Researcher: The target is a bacterial R3H domain-containing protein, possibly just one domain of it: MESIIQKTLKLLLDKFGAEYDLVSVTEENGHYYANIEADDAPRLIGKHGKTINALELFVKQILFTKSDEKVFLTVDVDGYKKKRQEALFEKVAKKIEWMQENALGELKLWPMGSAQRRAVHLWIANTYPELTTDSIGEGRERAIKIMYK

The starting design is a 92-residue minibinder: DDDDDDDDAFEAFKALAKFFLSIGFGVDEDVELDDAFYEAFYDLVMKLLSGDFDEEDLEESLKNLSPRERKLLRRAFAAFEDVFREVDDDDQ

Modelled complex:
Amino acid sequence: MESIIQKTLKLLLDKFGAEYDLVSVTEENGHYYANIEADDAPRLIGKHGKTINALELFVKQILFTKSDEKVFLTVDVDGYKKKRQEALFEKVAKKIEWMQENALGELKLWPMGSAQRRAVHLWIANTYPELTTDSIGEGRERAIKIMYK
Amino acid sequence: DDDDDDDDAFEAFKALAKFFLSIGFGVDEDVELDDAFYEAFYDLVMKLLSGDFDEEDLEESLKNLSPRERKLLRRAFAAFEDVFREVDDDDQ
Repeated sequence: MESIIQKTLKLLLDKFGAEYDLVSVTEENGHYYANIEADDAPRLIGKHGKTINALELFVKQILFTKSDEKVFLTVDVDGYKKKRQEALFEKVAKKIEWMQENALGELKLWPMGSAQRRAVHLWIANTYPELTTDSIGEGRERAIKIMYK
Repeated sequence: DDDDDDDDAFEAFKALAKFFLSIGFGVDEDVELDDAFYEAFYDLVMKLLSGDFDEEDLEESLKNLSPRERKLLRRAFAAFEDVFREVDDDDQ
């Protein structure tokens, strides 16, 4: 699986003449993480990650068509998505610490998209087993509520 | 399950296409192509990926484009088609 992901990414980049130094693929718990090292990373990432997310979607579609299997894949450039996720978790951790220091029973986070909410739900479940979370609100106001079990 | 982002998929594809056209084919990303070009390109790529692509679809997509846009779309789509075909070659 790793080799076909790497091949597909390299073919796309090569056919369109994009310059890159390395494409690496790792796997953890059935989730594949592909990282592109490139000097022109910001252009490949695009505004709010839209370009790299489109590349990820396109790669997943090619793999699904060829294997008829859904692939859990993240495509990243110079660790951009990984760094953003780590920063998100650090901000959430500071909010949880503040909630606990002030003996609050619950805390509502700021609005965020569904992918970020899913990542936060999973991260909290693994990092703070005494806490539980729920998505509340609608549309662009949808956010995570954190509370004790 | 609250991720219905189909409109965003086209805008993301458009951003990717602009990047590839700029670096690979020398197209300035802001000035020369309208949404009709990107919609035609997106539709062809989606048909290719779903297995519904037919050579007639390519010709139909080209009808409403300028001669320059037709040439560019043929080149860009051929690059995607080559990727799709070459990934498959390792399975033979």

How does it sit?

Modeller: All structures and binding changes here are computational predictions, not observations. The binder's helices 1, 2 and 4 cover a largely hydrophobic, helical face of the target, including L12, F16, L55, F58 and I62. Acidic residues on binder helix 4 pair with the target's K7, K15 and K66. This design is our first template, the best so far, on which mutations are made and judged.

Researcher: What happens with D82->V and F84->Q?

Modeller: The modelled interaction gets weaker. In the template, D82 lies against the target's K15, and F84 against its T65 and K66. The new design has no reliable pose, so losing an acid beside a lysine and losing an aromatic ring are both only possible causes.

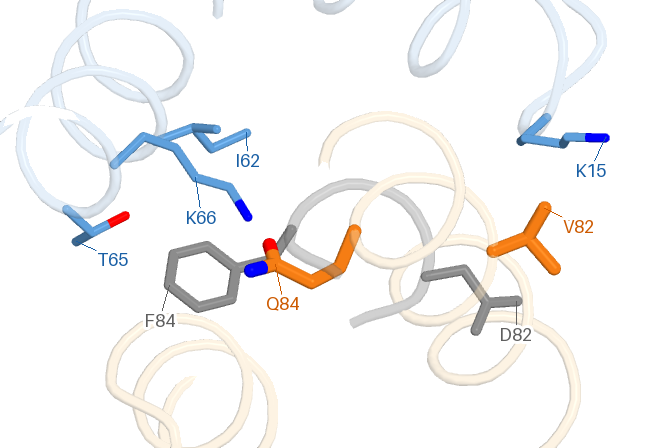
D82->V and F84->Q near target K15, I62, T65 and K66, with old side chains gray, new ones orange and target residues blue. Each close-up shows one of several predicted models, with close polar atoms joined by dashes; only those that persist from model to model count as bonds in the text.

Researcher: And L49->V with V83->A?

Modeller: Predicted binding is much weaker, and the binder's placement becomes uncertain. L49 reaches the target's F58, Q61 and I62, while V83 meets its L11, L12 and K15. Both replacements are shorter, which probably leaves gaps in the hydrophobic contact. We keep the template.

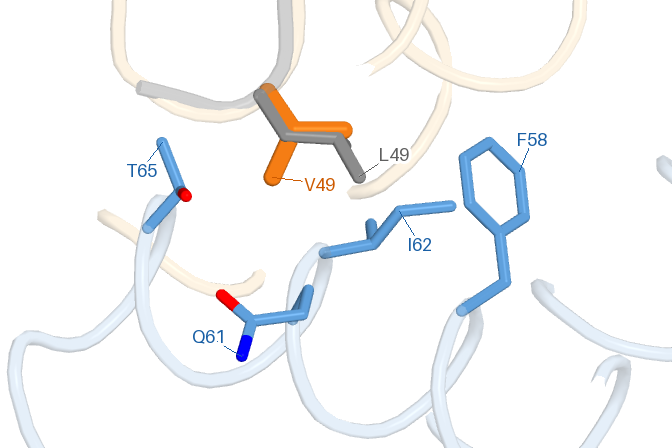
L49->V, laid onto the template's pose, beside target F58, Q61, I62 and T65.

Researcher: How about D3->Y and F19->E?

Modeller: They weaken the modelled interaction. D3 hydrogen-bonds to the target's S114, and F19 rests among its R43, L44 and T51. Glutamate might pair with the arginine but would poorly replace a ring against leucine. Without a dependable pose, that remains a guess.

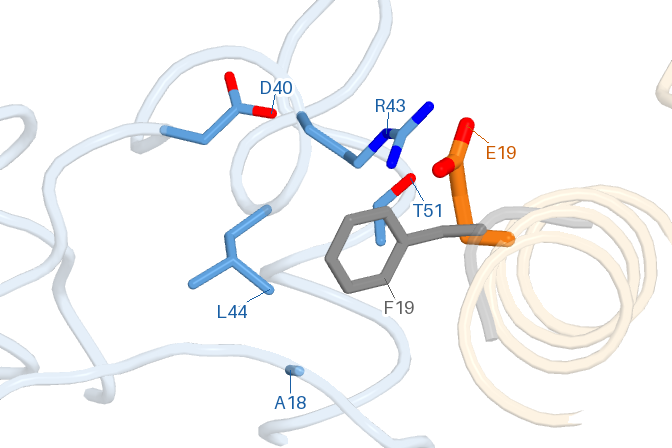
F19->E with target R43, L44 and T51.

Researcher: What do L16->A and A79->V do?

Modeller: Again the prediction is weaker, with no settled pose. The binder's L16 covers the target's A54 and L55, and A79 touches the target's F16. Alanine probably leaves leucine's space unfilled, though the two mutations can't be separated here.

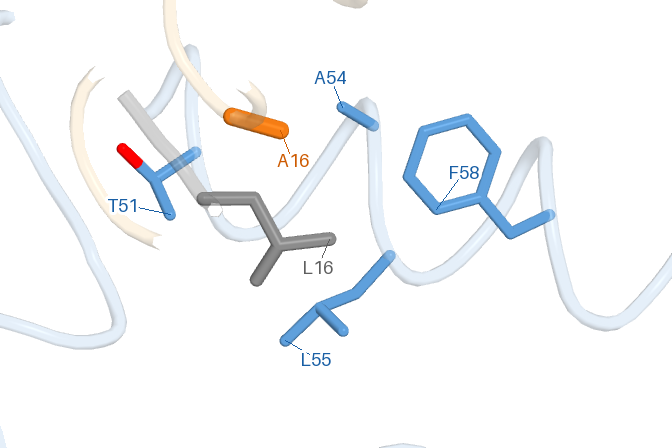
L16->A facing target T51, A54, L55 and F58.

Researcher: What about D3->W with D88->Y?

Modeller: The modelled interaction hardly changes, so the template stays. W3 gives up the hydrogen bond to target S114 and only grazes G139. Y88 loses the salt bridge to target K66. That lysine also leaves the binder's F84 but picks up its D91 and the backbone of V87, which may compensate.

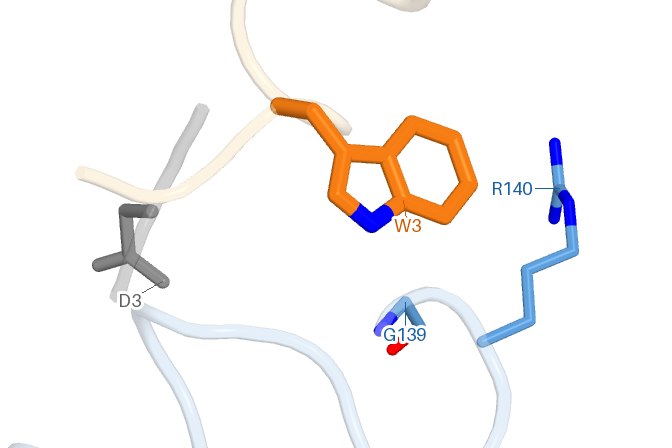
D3->W near target G139 and R140, with the old binder laid onto the new pose.

Researcher: And F20->Y plus E86->K?

Modeller: This design comes out weaker in the prediction and can't be placed reliably. F20 contacts the target's F16, while E86 touches its L11 and forms a salt bridge with K15. Lysine at 86 would put like charges together, and tyrosine adds a hydroxyl at a hydrophobic contact. Either could cost.

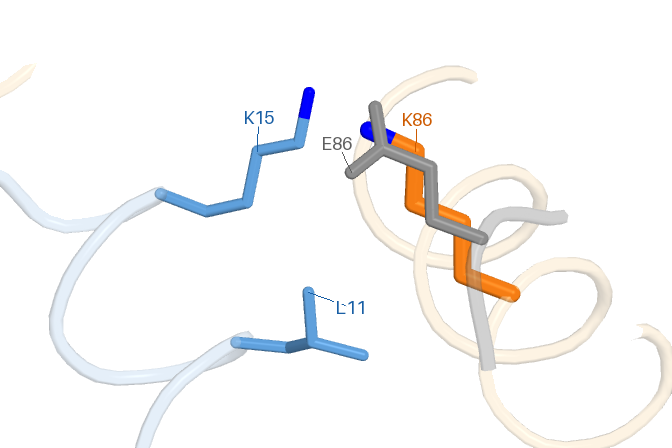
E86->K beside target L11 and K15.

Researcher: How do L49->Q and E86->T fare?

Modeller: The computed interaction weakens, leaving no clear pose. Glutamine brings a polar amide to where leucine meets the target's F58 and I62, and threonine can't make the salt bridge with its K15. Both designs that replace L49 lose ground, though each carries a second mutation.

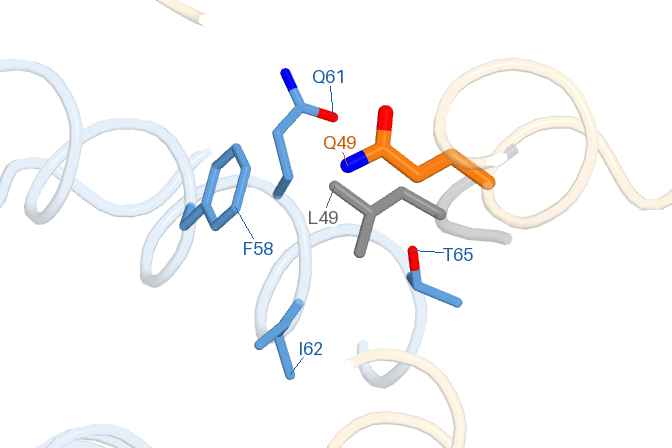
L49->Q among target F58, Q61, I62 and T65.

Researcher: What of A79->S with F80->A?

Modeller: There is a large drop in predicted binding. F80 sits among the target's L12, F16 and F58, with A79 also touching F16. Removing the ring and adding a hydroxyl next door plausibly undermines this hydrophobic cluster, but no trustworthy pose emerges to show it.

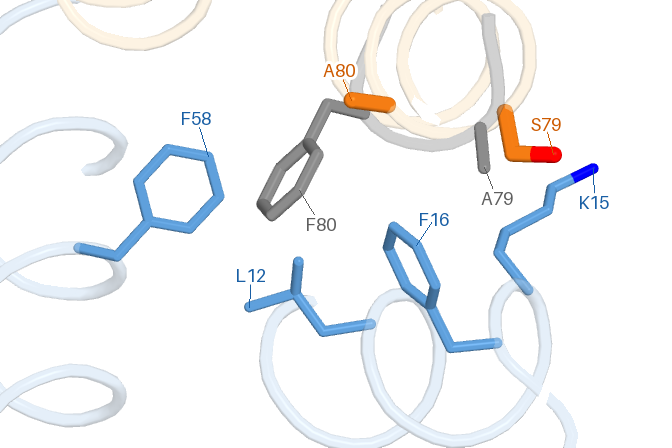
A79->S and F80->A, laid onto the template's pose, with target L12, K15, F16 and F58.

Researcher: And S22->G with F80->Y?

Modeller: The modelled interaction gets weaker. Glycine removes the side chain from a position that hydrogen-bonds to target R43, and may loosen helix 1. Tyrosine keeps the ring at 80 but adds a hydroxyl to nonpolar surroundings. The pose is too uncertain to tell which matters.

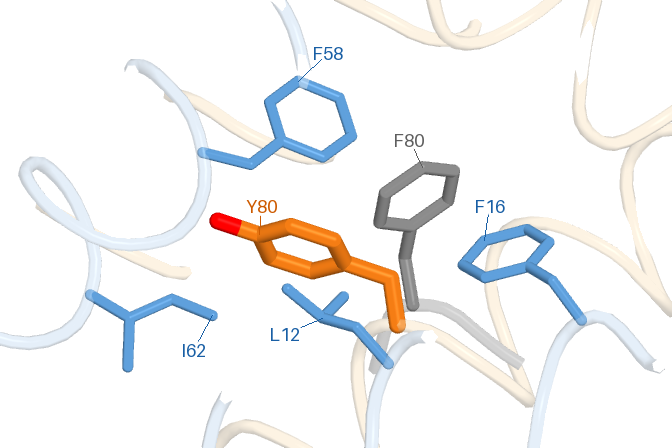
F80->Y beside target L12, F16, F58 and I62.

Researcher: What comes of G24->I and F80->L?

Modeller: Much weaker predicted binding, and no convincing placement. G24 makes a backbone hydrogen bond with target F16, which a β-branched isoleucine might disturb. Leucine at 80 is still hydrophobic, but may not fill the space as a flat ring does.

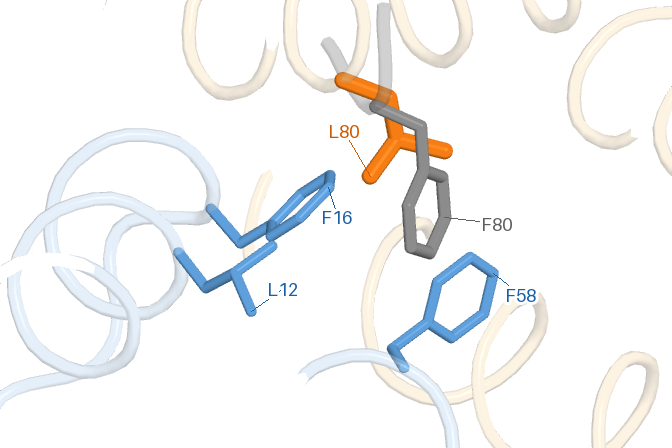
F80->L with target L12, F16 and F58.

Researcher: How about D1->Y and L16->Q?

Modeller: The modelled interaction weakens sharply and the pose is unresolved. D1 only brushes the target's R118, so I suspect the binder's position 16, where a polar amide would face target A54 and L55. We still have the starting template.

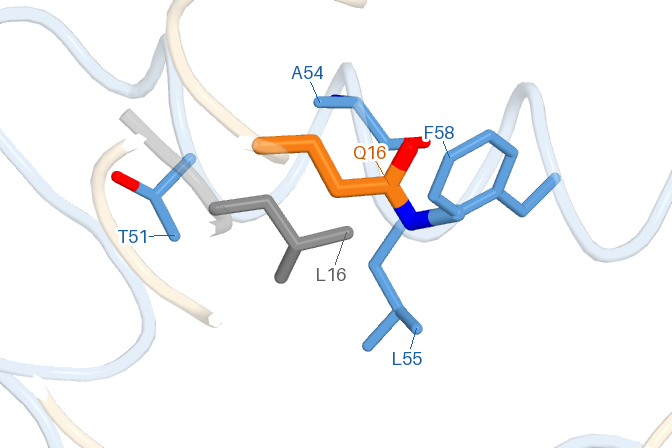
L16->Q facing target T51, A54, L55 and F58.

Researcher: And F80->E together with E86->S?

Modeller: Predicted binding is about level, but the binder takes a different pose. E80 has left the hydrophobic cluster and just skims target Q61, while S86 has no steady partner. These contacts don't explain the result, and it doesn't show that glutamate suits the original site. Neither mutation is kept.

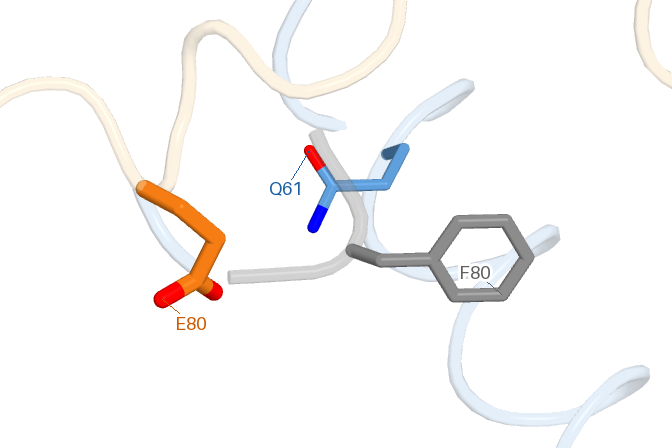
F80->E near target Q61, with the old binder laid onto the new pose.

Researcher: What happens with F20->L and V87->T?

Modeller: The computed interaction is weaker, with no firm pose. Leucine would replace the ring against target F16. V87 nestles among the target's I4, T8, I62 and K66, and threonine, though similar in shape, swaps a methyl for a hydroxyl that may be costly to bury.

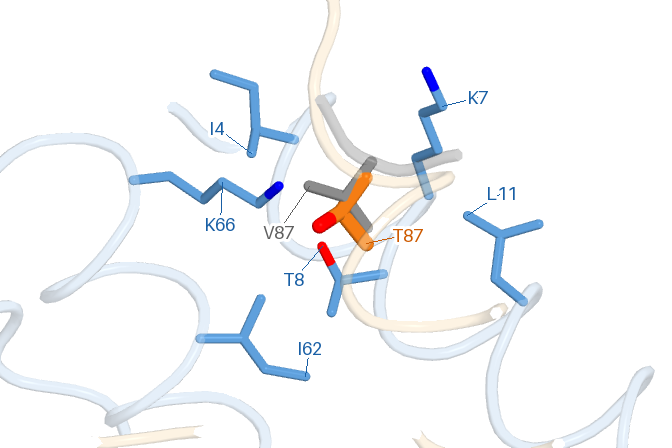
V87->T among target I4, K7, T8, L11, I62 and K66.

Researcher: And D90->L with D91->F?

Modeller: The modelled interaction gets much stronger. D90 had a salt bridge with target K7, and L90 instead lies against both K7 and I4. D91 had no steady contact, whereas F91 meets the target's I4, K66 and S67. Together they appear to extend the hydrophobic interface, using the lysines' carbon chains too. Nearby, the binder's F84 replaces L49 against target F58. This design becomes the template.

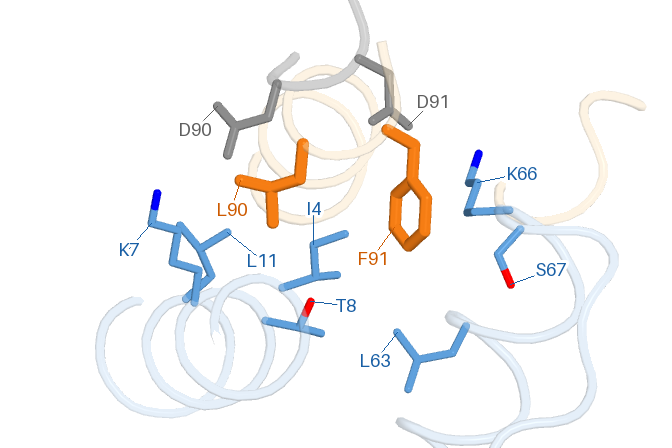
D90->L and D91->F with target I4, K7, L63, K66 and S67.

Researcher: What do D3->N and S50->L do to that template?

Modeller: They leave predicted binding essentially unchanged. Position 3 now has no lasting target contact as either residue, and position 50 only grazes target T65 either way. Both seem too peripheral to matter, and neither is kept.

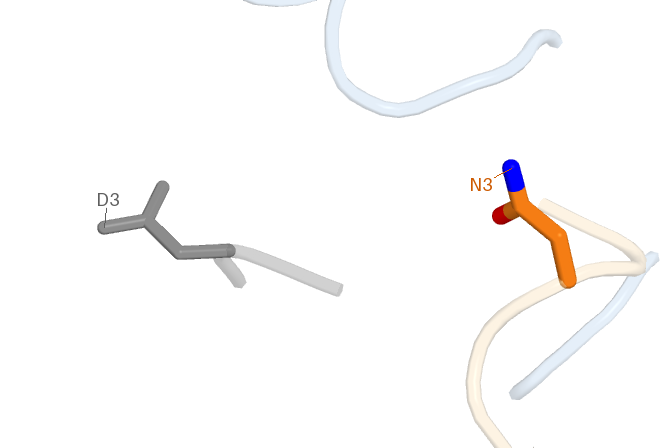
D3->N, with the old binder laid onto the new pose and no target residue near enough to draw.

Researcher: How about G24->K and A79->V?

Modeller: The modelled interaction strengthens. K24 lies against target F16, replacing glycine's backbone hydrogen bond. A79 touched the target's K15 and F16, while V79 touches only K15. The binder's L16 also gains target F16, and E86 regains its salt bridge with K15, although I23 and F25 lose contacts. The benefit may come from this rearrangement, and neither mutation can take sole credit. Both enter the template.

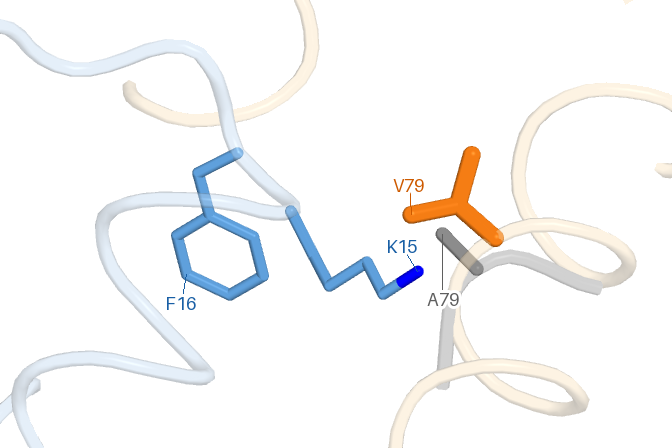
A79->V beside target K15 and F16.

Researcher: And F20->L with G51->E?

Modeller: The prediction holds about steady, so the template stands. L20 keeps the contact with target F16, and E51 adds a salt bridge to target K66 where glycine had no partner. Leucine seems tolerable here, which points toward V87->T in the earlier pairing, unless the new bridge masks a loss.

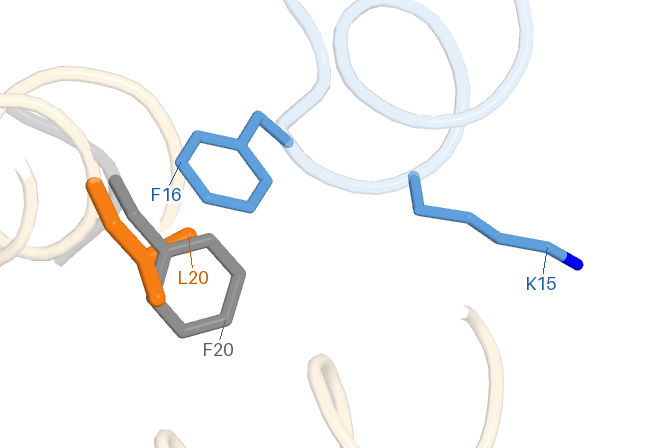
F20->L with target K15 and F16.

Researcher: What about F84->A and D88->H?

Modeller: There is little change in the modelled interaction. A84 loses the target's F58 and I62, and H88 loses the salt bridge to its K66. The binder's L49 and V87 take over F58 and I62 respectively, perhaps covering the loss. Neither mutation is carried forward.

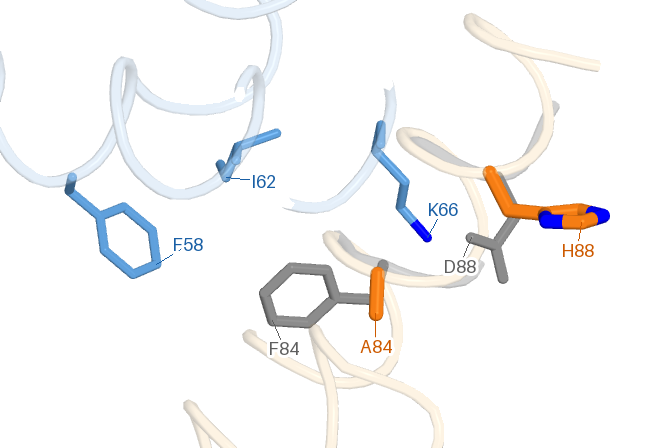
F84->A and D88->H near target F58, I62 and K66.

Researcher: Which design is best overall?

Modeller: The one carrying G24->K, A79->V, D90->L and D91->F. It has a confidently modelled interface and is predicted to bind much more strongly than the start: DDDDDDDDAFEAFKALAKFFLSIKFGVDEDVELDDAFYEAFYDLVMKLLSGDFDEEDLEESLKNLSPRERKLLRRAFAVFEDVFREVDDLFQ

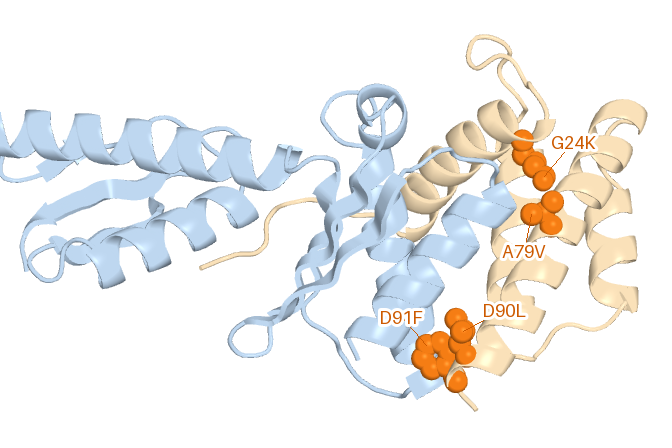
The final complex, with the target pale blue, the binder pale orange and side chains that differ from the start as orange spheres.

Researcher: So what does this target want from a binder?

Modeller: The predictions favor broad hydrophobic coverage, though paired mutations make each position's role an inference. On the binder, that means leucine at 16 and 49 and phenylalanine at 19 and 80, covering the target's F16, L44, L55, F58 and I62, with valines at 83 and 87 alongside. The largest gain comes from leucine at 90 with phenylalanine at 91, reaching the target's I4, K7 and K66. Lysine at 24 with valine at 79 adds more around target K15 and F16.

At the rim, binder E86 suits target K15 and S22 suits target R43. Binder positions 3, 50 and 88 look permissive, as do 20 and 84 in the improved template. To hold this pose, the predictions favor not shrinking the central side chains or making them polar, and avoiding a positive charge at 86.